A protein surface that mixes exposed hydrocarbon with charged and amide side chains poses a double problem: a binder must cover the nonpolar groups without stripping the polar ones of their partners. The site considered here, built from helices, strands and loops, lies on the putative regulatory protein ROSEINA2194_03687 from Lachnospiraceae, and the binder is a nanobody. All structures and binding outcomes below come from computational prediction, not from measurement.

Target sequence: MAKLMNIGFGNMVNTDKIVSIISSDSAPAKRMISRGKEQEILIDATQGRRTKSVIFTENNKIILSALQPETLAGRFNGNASEGDYDTKE

Starting nanobody: EVQLVESGGGLVQAGGSLRLSCAASGSSGRILIMRWYRQAPGKQRELVASINGNGGKDYVDSVKGRFTISRDNAENTLYLQMNSLKPEDTAVYYCWDIRLGSAITRYWGQGTQVTVSS

Numbering is sequential along each chain and follows no antibody scheme. In the starting model, the nanobody's CDR1 lies against the target's Ala73 and Phe76, CDR2 reaches Asn77 and the N-terminus, and CDR3 forms backbone hydrogen bonds with the strand bearing Val19 and Ile21. Every edit is made in the nanobody, and each mutant is built on, and compared with, the running best.

The first mutant, Ile33→Leu, changes a CDR1 residue that rests against the target's Phe76. Predicted binding is stronger, and the mutant becomes the running best. Leu33 only grazes Phe76 in this model, so added contact does not explain the gain. Moving the branch point away from the backbone may let the loop settle more comfortably.

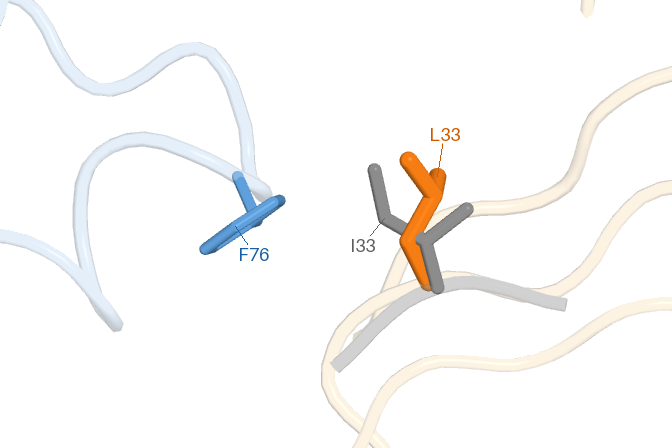
Ile33→Leu beside Phe76, with the old side chain in gray, the new one in orange and target residues in blue. Only one of the repeated predictions is pictured each time, with dashes for its possible hydrogen bonds; some don't hold up in repeat predictions, and the text doesn't count them.

Thr105→Trp enlarges a CDR3 residue that just brushes the target's Val19 and Ser20. The mutant is predicted to bind far worse, and the model cannot place it reliably on the target. Position 105 sits between two residues that hydrogen-bond to the target's backbone, and a bulky indole may disturb that pairing.

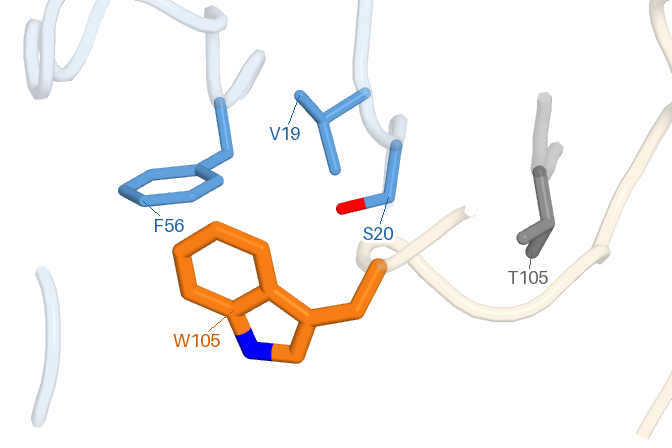
Thr105→Trp laid onto the earlier design's pose, with target Val19, Ser20 and Phe56.

Leu33→Ile/Leu100→Arg/Arg106→Trp restores the original CDR1 residue and alters CDR3 twice. Leu33 and Leu100 lightly touch the target's Phe76 and Ala73, respectively, while Arg106 lies against Val19, shares a backbone hydrogen bond with it and forms a salt bridge with the target's Glu58. The combination is expected to reduce affinity sharply, and no dependable complex emerges. Tryptophan cannot keep the salt bridge, which is a plausible cause, but the effects of the three edits cannot be separated.

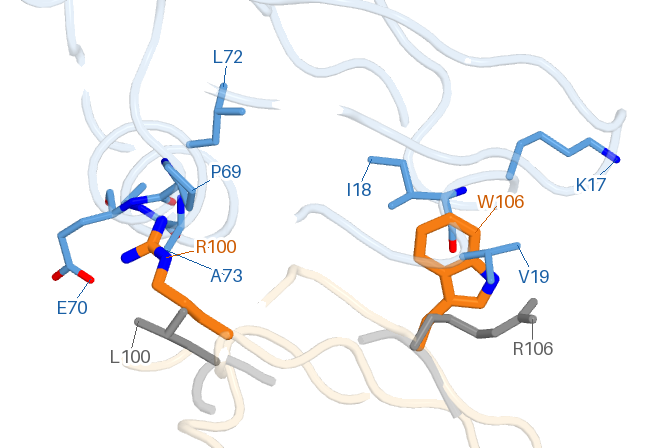
Arg106→Trp and Leu100→Arg laid onto the earlier design's pose, with target residues including Val19, Glu70 and Ala73.

In CDR1, Leu32→Gln replaces a side chain that sits against the target's Ala73 and Phe76. Predicted binding is much weaker. Gln32 keeps the Ala73 contact and gains a hydrogen bond to the target's Asn77, but leaves Phe76. An exposed hydrogen bond, which must compete with water, apparently cannot repay the loss of nonpolar contact with the ring.

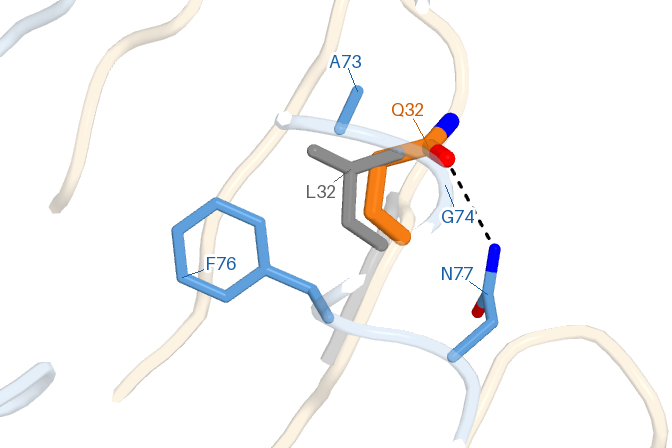
Leu32→Gln with target Ala73, Gly74, Phe76 and Asn77.

Ile98→Thr alters a CDR3 residue that also leans on the target's Phe76. By the score this mutant is far inferior, and its position on the target is uncertain. Threonine keeps the β-branch but is shorter and carries a hydroxyl, so it probably covers the ring less well while bringing a polar group into nonpolar surroundings.

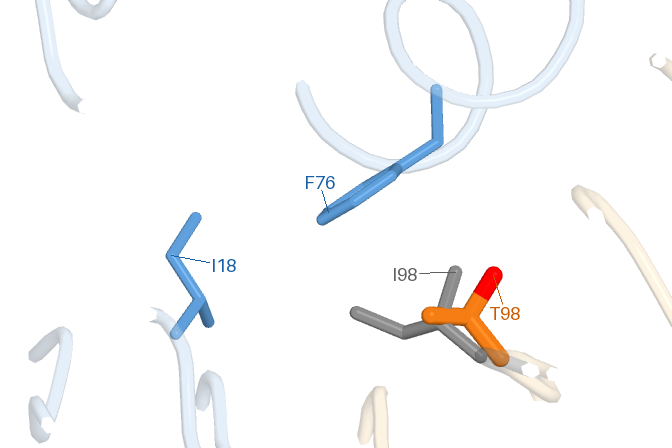
Ile98→Thr with target Ile18 and Phe76.

Thr105→Ile returns to the CDR3 position that skims the target's Val19 and Ser20. Predicted binding is essentially unchanged, and the running best stays. Ile105 touches the same residues just as lightly; elsewhere, the nanobody's Asn54 gains contact with Asn77 and its Ile104 loses contact with Phe76. Threonine and isoleucine are both compact, β-branched and suited to strands, which may be why either serves where tryptophan does not.

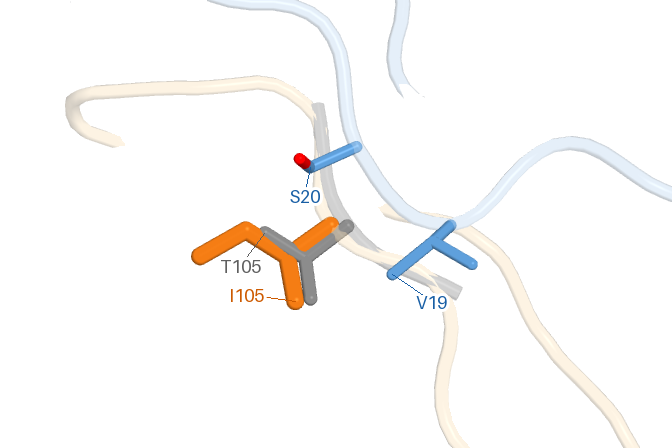
Thr105→Ile with target Val19 and Ser20.

Leu32→Ile swaps one isomer for another at the CDR1 contact with the target's Ala73 and Phe76. The mutant is predicted to bind worse. Ile32 retains both contacts, but the backbone hydrogen bond from the nanobody's Gly53 to Asn77 disappears, as does the contact of Ile104 with Phe76. Branching next to the backbone may shift the neighboring loops, suggesting that shape matters here as well as hydrophobicity.

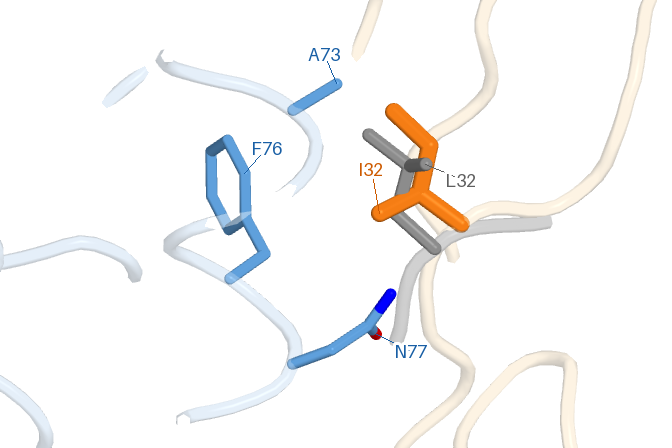
Leu32→Ile with target Ala73, Phe76 and Asn77.

Ile98→Thr/Leu100→Ser/Thr105→Val changes three CDR3 residues: Ile98 rests on the target's Phe76, Leu100 grazes Ala73, and Thr105 grazes Val19 and Ser20. Predicted binding is far weaker, with no trustworthy placement of the nanobody. Ile98→Thr has that effect alone, so the result says little about the other two edits, beyond their failure to rescue it.

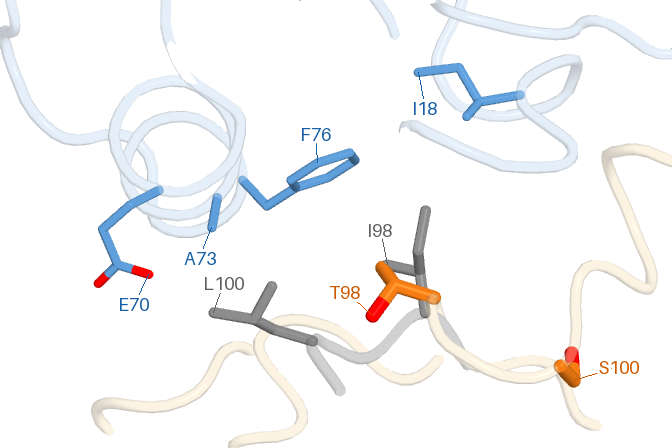
Ile98→Thr and Leu100→Ser laid onto the earlier design's pose, with target Ile18, Glu70, Ala73 and Phe76.

Leu32→Arg puts a long, charged side chain where leucine meets the target's Ala73 and Phe76. A large reduction in affinity is expected, and the model settles on no reliable pose. A guanidinium group is costly to remove from water and probably suits this nonpolar patch poorly. Together with the glutamine and isoleucine mutants, this points to a need for both leucine's nonpolar character and its shape.

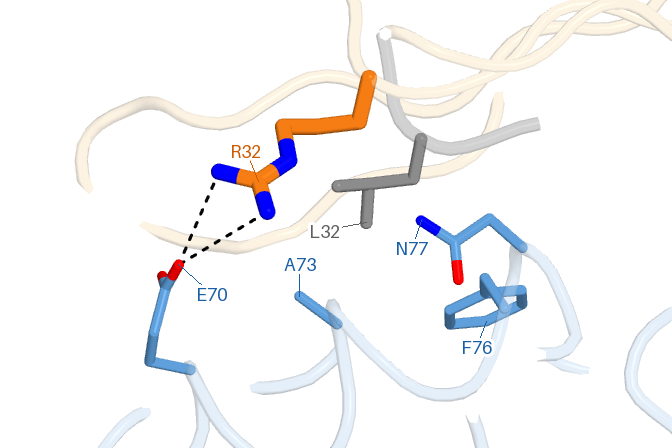
Leu32→Arg with target Glu70, Ala73, Phe76 and Asn77.

At the base of CDR3, Trp96→His replaces a residue that makes only glancing contact with the target's Thr15. The mutant is predicted to bind much worse and cannot be positioned with confidence. So slight a contact does not account for the loss. The large indole may instead support the nanobody's own binding surface in a way that the smaller, more polar imidazole cannot.

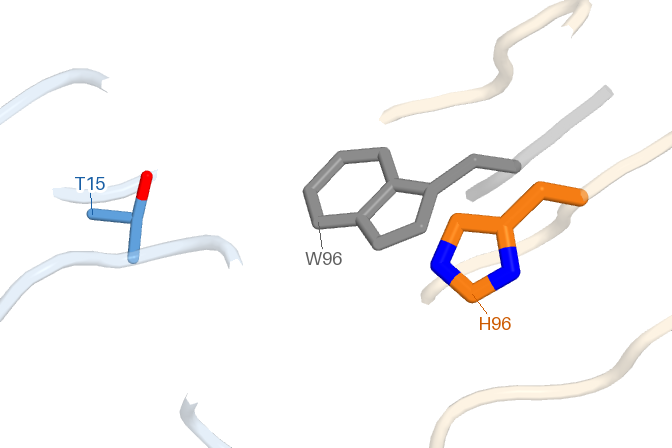
Trp96→His with target Thr15.

Asp58→Pro/Leu100→Pro/Thr105→Ile spans CDR2 and CDR3. The nanobody's Asp58 lies against the target's Met1, while Leu100 brushes Ala73 and Thr105 brushes Val19 and Ser20. The result is far inferior by the score, without a well-defined complex. Since Thr105→Ile is neutral alone, suspicion falls on the prolines, which restrict the backbone and remove its amide hydrogen. Either or both could be responsible.

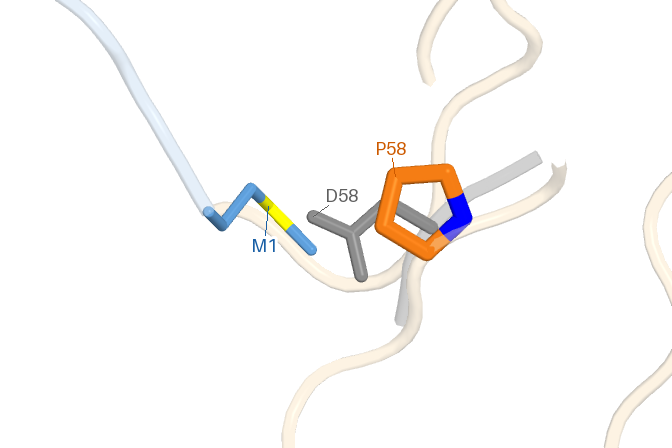
Asp58→Pro laid onto the earlier design's pose, with target Met1.

Ile98→Trp introduces an aromatic side chain at the CDR3 contact with the target's Phe76. Predicted binding is far weaker, and no convincing arrangement of the two proteins is found. The indole is probably too large for the space. With the smaller, polar threonine also disfavored, this position appears to need a nonpolar side chain of about isoleucine's size.

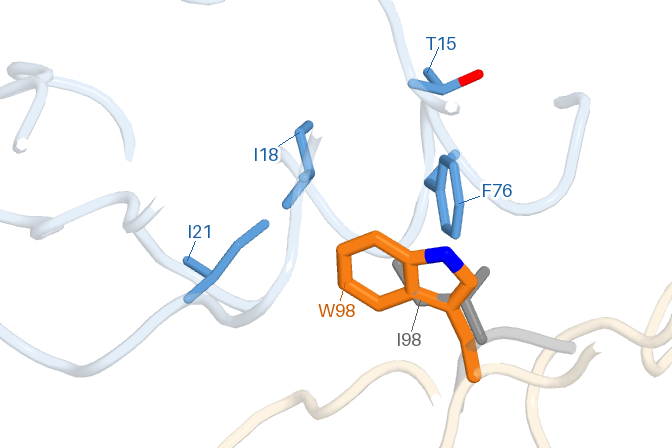
Ile98→Trp with target Thr15, Ile18, Ile21 and Phe76.

Asp58→Glu lengthens the acidic CDR2 residue that touches the target's Met1. The mutant is predicted to bind about equally well and is not carried forward. The glutamate keeps the Met1 contact and adds a hydrogen bond to the backbone of the target's Ala2. A bond to a chain end, which is likely to be mobile and well hydrated, may be worth little.

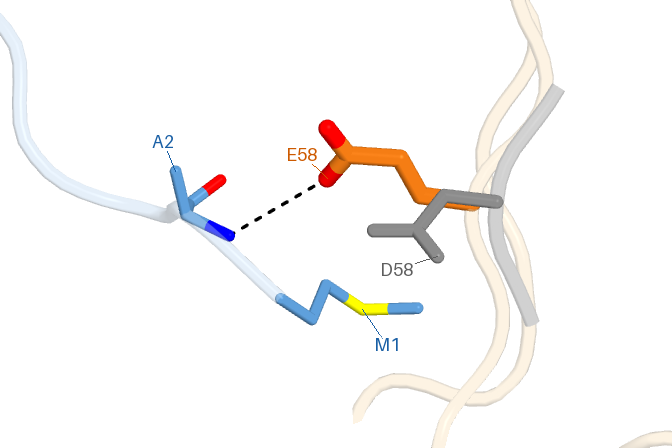
Asp58→Glu with target Met1 and Ala2.

Arg30→Lys exchanges basic residues at a CDR1 position with no persistent target contact. No appreciable change in affinity is expected, and the running best is retained. Lys30 likewise finds no lasting partner, as would fit a side chain that stays mostly in solvent.

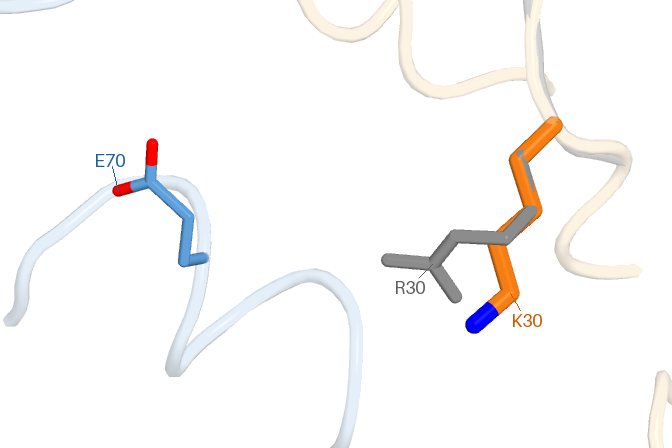
Arg30→Lys with target Glu70.

Asn52→Thr/Asn54→Arg/Leu100→Tyr combines two CDR2 edits with one in CDR3. Asn52 lies against the target's Asn77 and hydrogen-bonds to its backbone, Asn54 just reaches Asn77 and Asn79, and Leu100 grazes Ala73. Predicted binding is stronger, and this mutant becomes the running best. Thr52 gives up the hydrogen bond but stays against Asn77, where Arg54 now joins it. Tyr100 spreads across the target's Pro69, Glu70 and Ala73, while the nanobody's Ile104 loses contact with Phe76. Broader coverage of the helical surface by the tyrosine ring is an attractive explanation, but no mutant isolates it from the CDR2 edits.

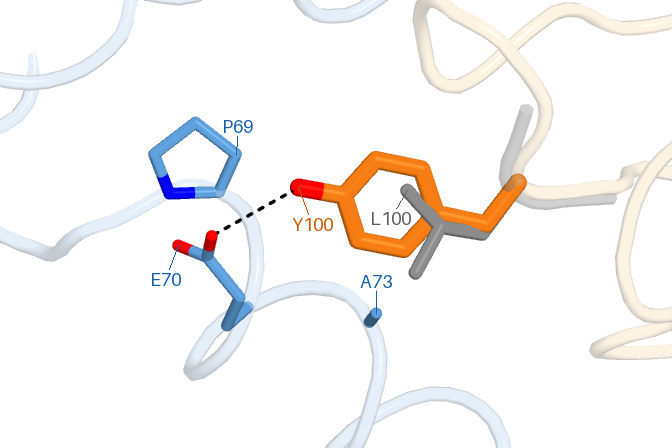
Leu100→Tyr with target Pro69, Glu70 and Ala73.

Ile104→Val shortens a CDR3 residue that now contacts the target's Ile21, Pro69 and Ala73 and shares a backbone hydrogen bond with Ile21. The edit is expected to reduce affinity and is not kept. Val104 preserves the hydrogen bond and the Ile21 contact and touches Phe76, but no longer reaches Pro69 or Ala73. Isoleucine's extra carbon seems to help bridge the target's strand and helix.

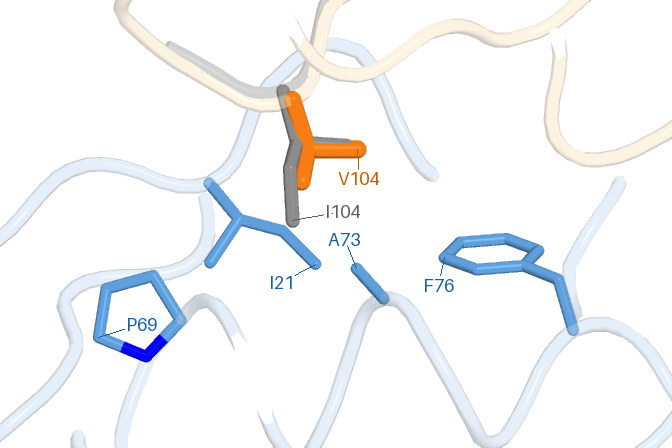
Ile104→Val with target Ile21, Pro69, Ala73 and Phe76.

The best design overall carries Ile33→Leu/Asn52→Thr/Asn54→Arg/Leu100→Tyr. It is predicted to bind far better than the starting nanobody, and its interface is modelled with confidence.

Final nanobody: EVQLVESGGGLVQAGGSLRLSCAASGSSGRILLMRWYRQAPGKQRELVASITGRGGKDYVDSVKGRFTISRDNAENTLYLQMNSLKPEDTAVYYCWDIRYGSAITRYWGQGTQVTVSS

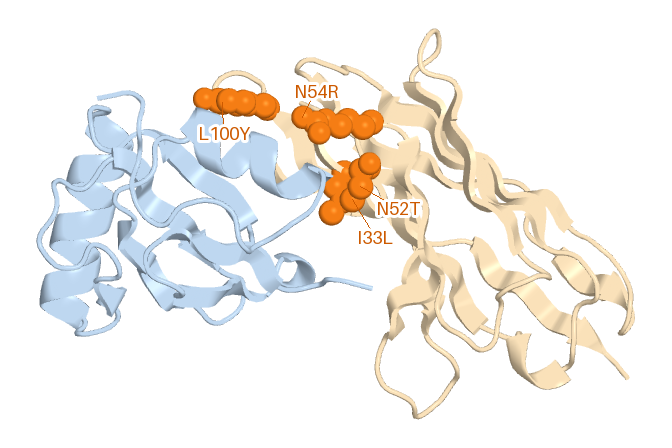
The whole final complex, with the target in pale blue, the nanobody in pale orange and the side chains that differ from the start as orange spheres.

The predictions favor closely fitted aliphatic side chains over the target's Phe76, Ala73 and Ile21: leucine at nanobody positions 32 and 33, and isoleucine at 98 and 104. They also favor keeping Trp96 despite its slight contact. Tyr100 over the target's Pro69 and Glu70, with Thr52 and Arg54 against its Asn77, is favored as a set.

Around this core, the best model retains backbone pairing of the nanobody's Ile104 and Arg106 with the target's Ile21 and Val19, and the salt bridge from Arg106 to the target's Glu58. In the framework, Trp108 also hydrogen-bonds to that glutamate, although Arg45 sits close to the like charge of the target's Lys17; neither position is tested. Conservative exchanges at nanobody positions 30, 58 and 105 make little predicted difference.

The predictions disfavor polar or charged residues at 32, a β-branch there, a polar or oversized residue at 98, shortening at 104 and tryptophan at 105. Prolines at 58 and 100 and removal of Arg106 are suspect, though tested only in combination. On this target, well-fitted nonpolar contact appears to count for more than an added hydrogen bond at the rim.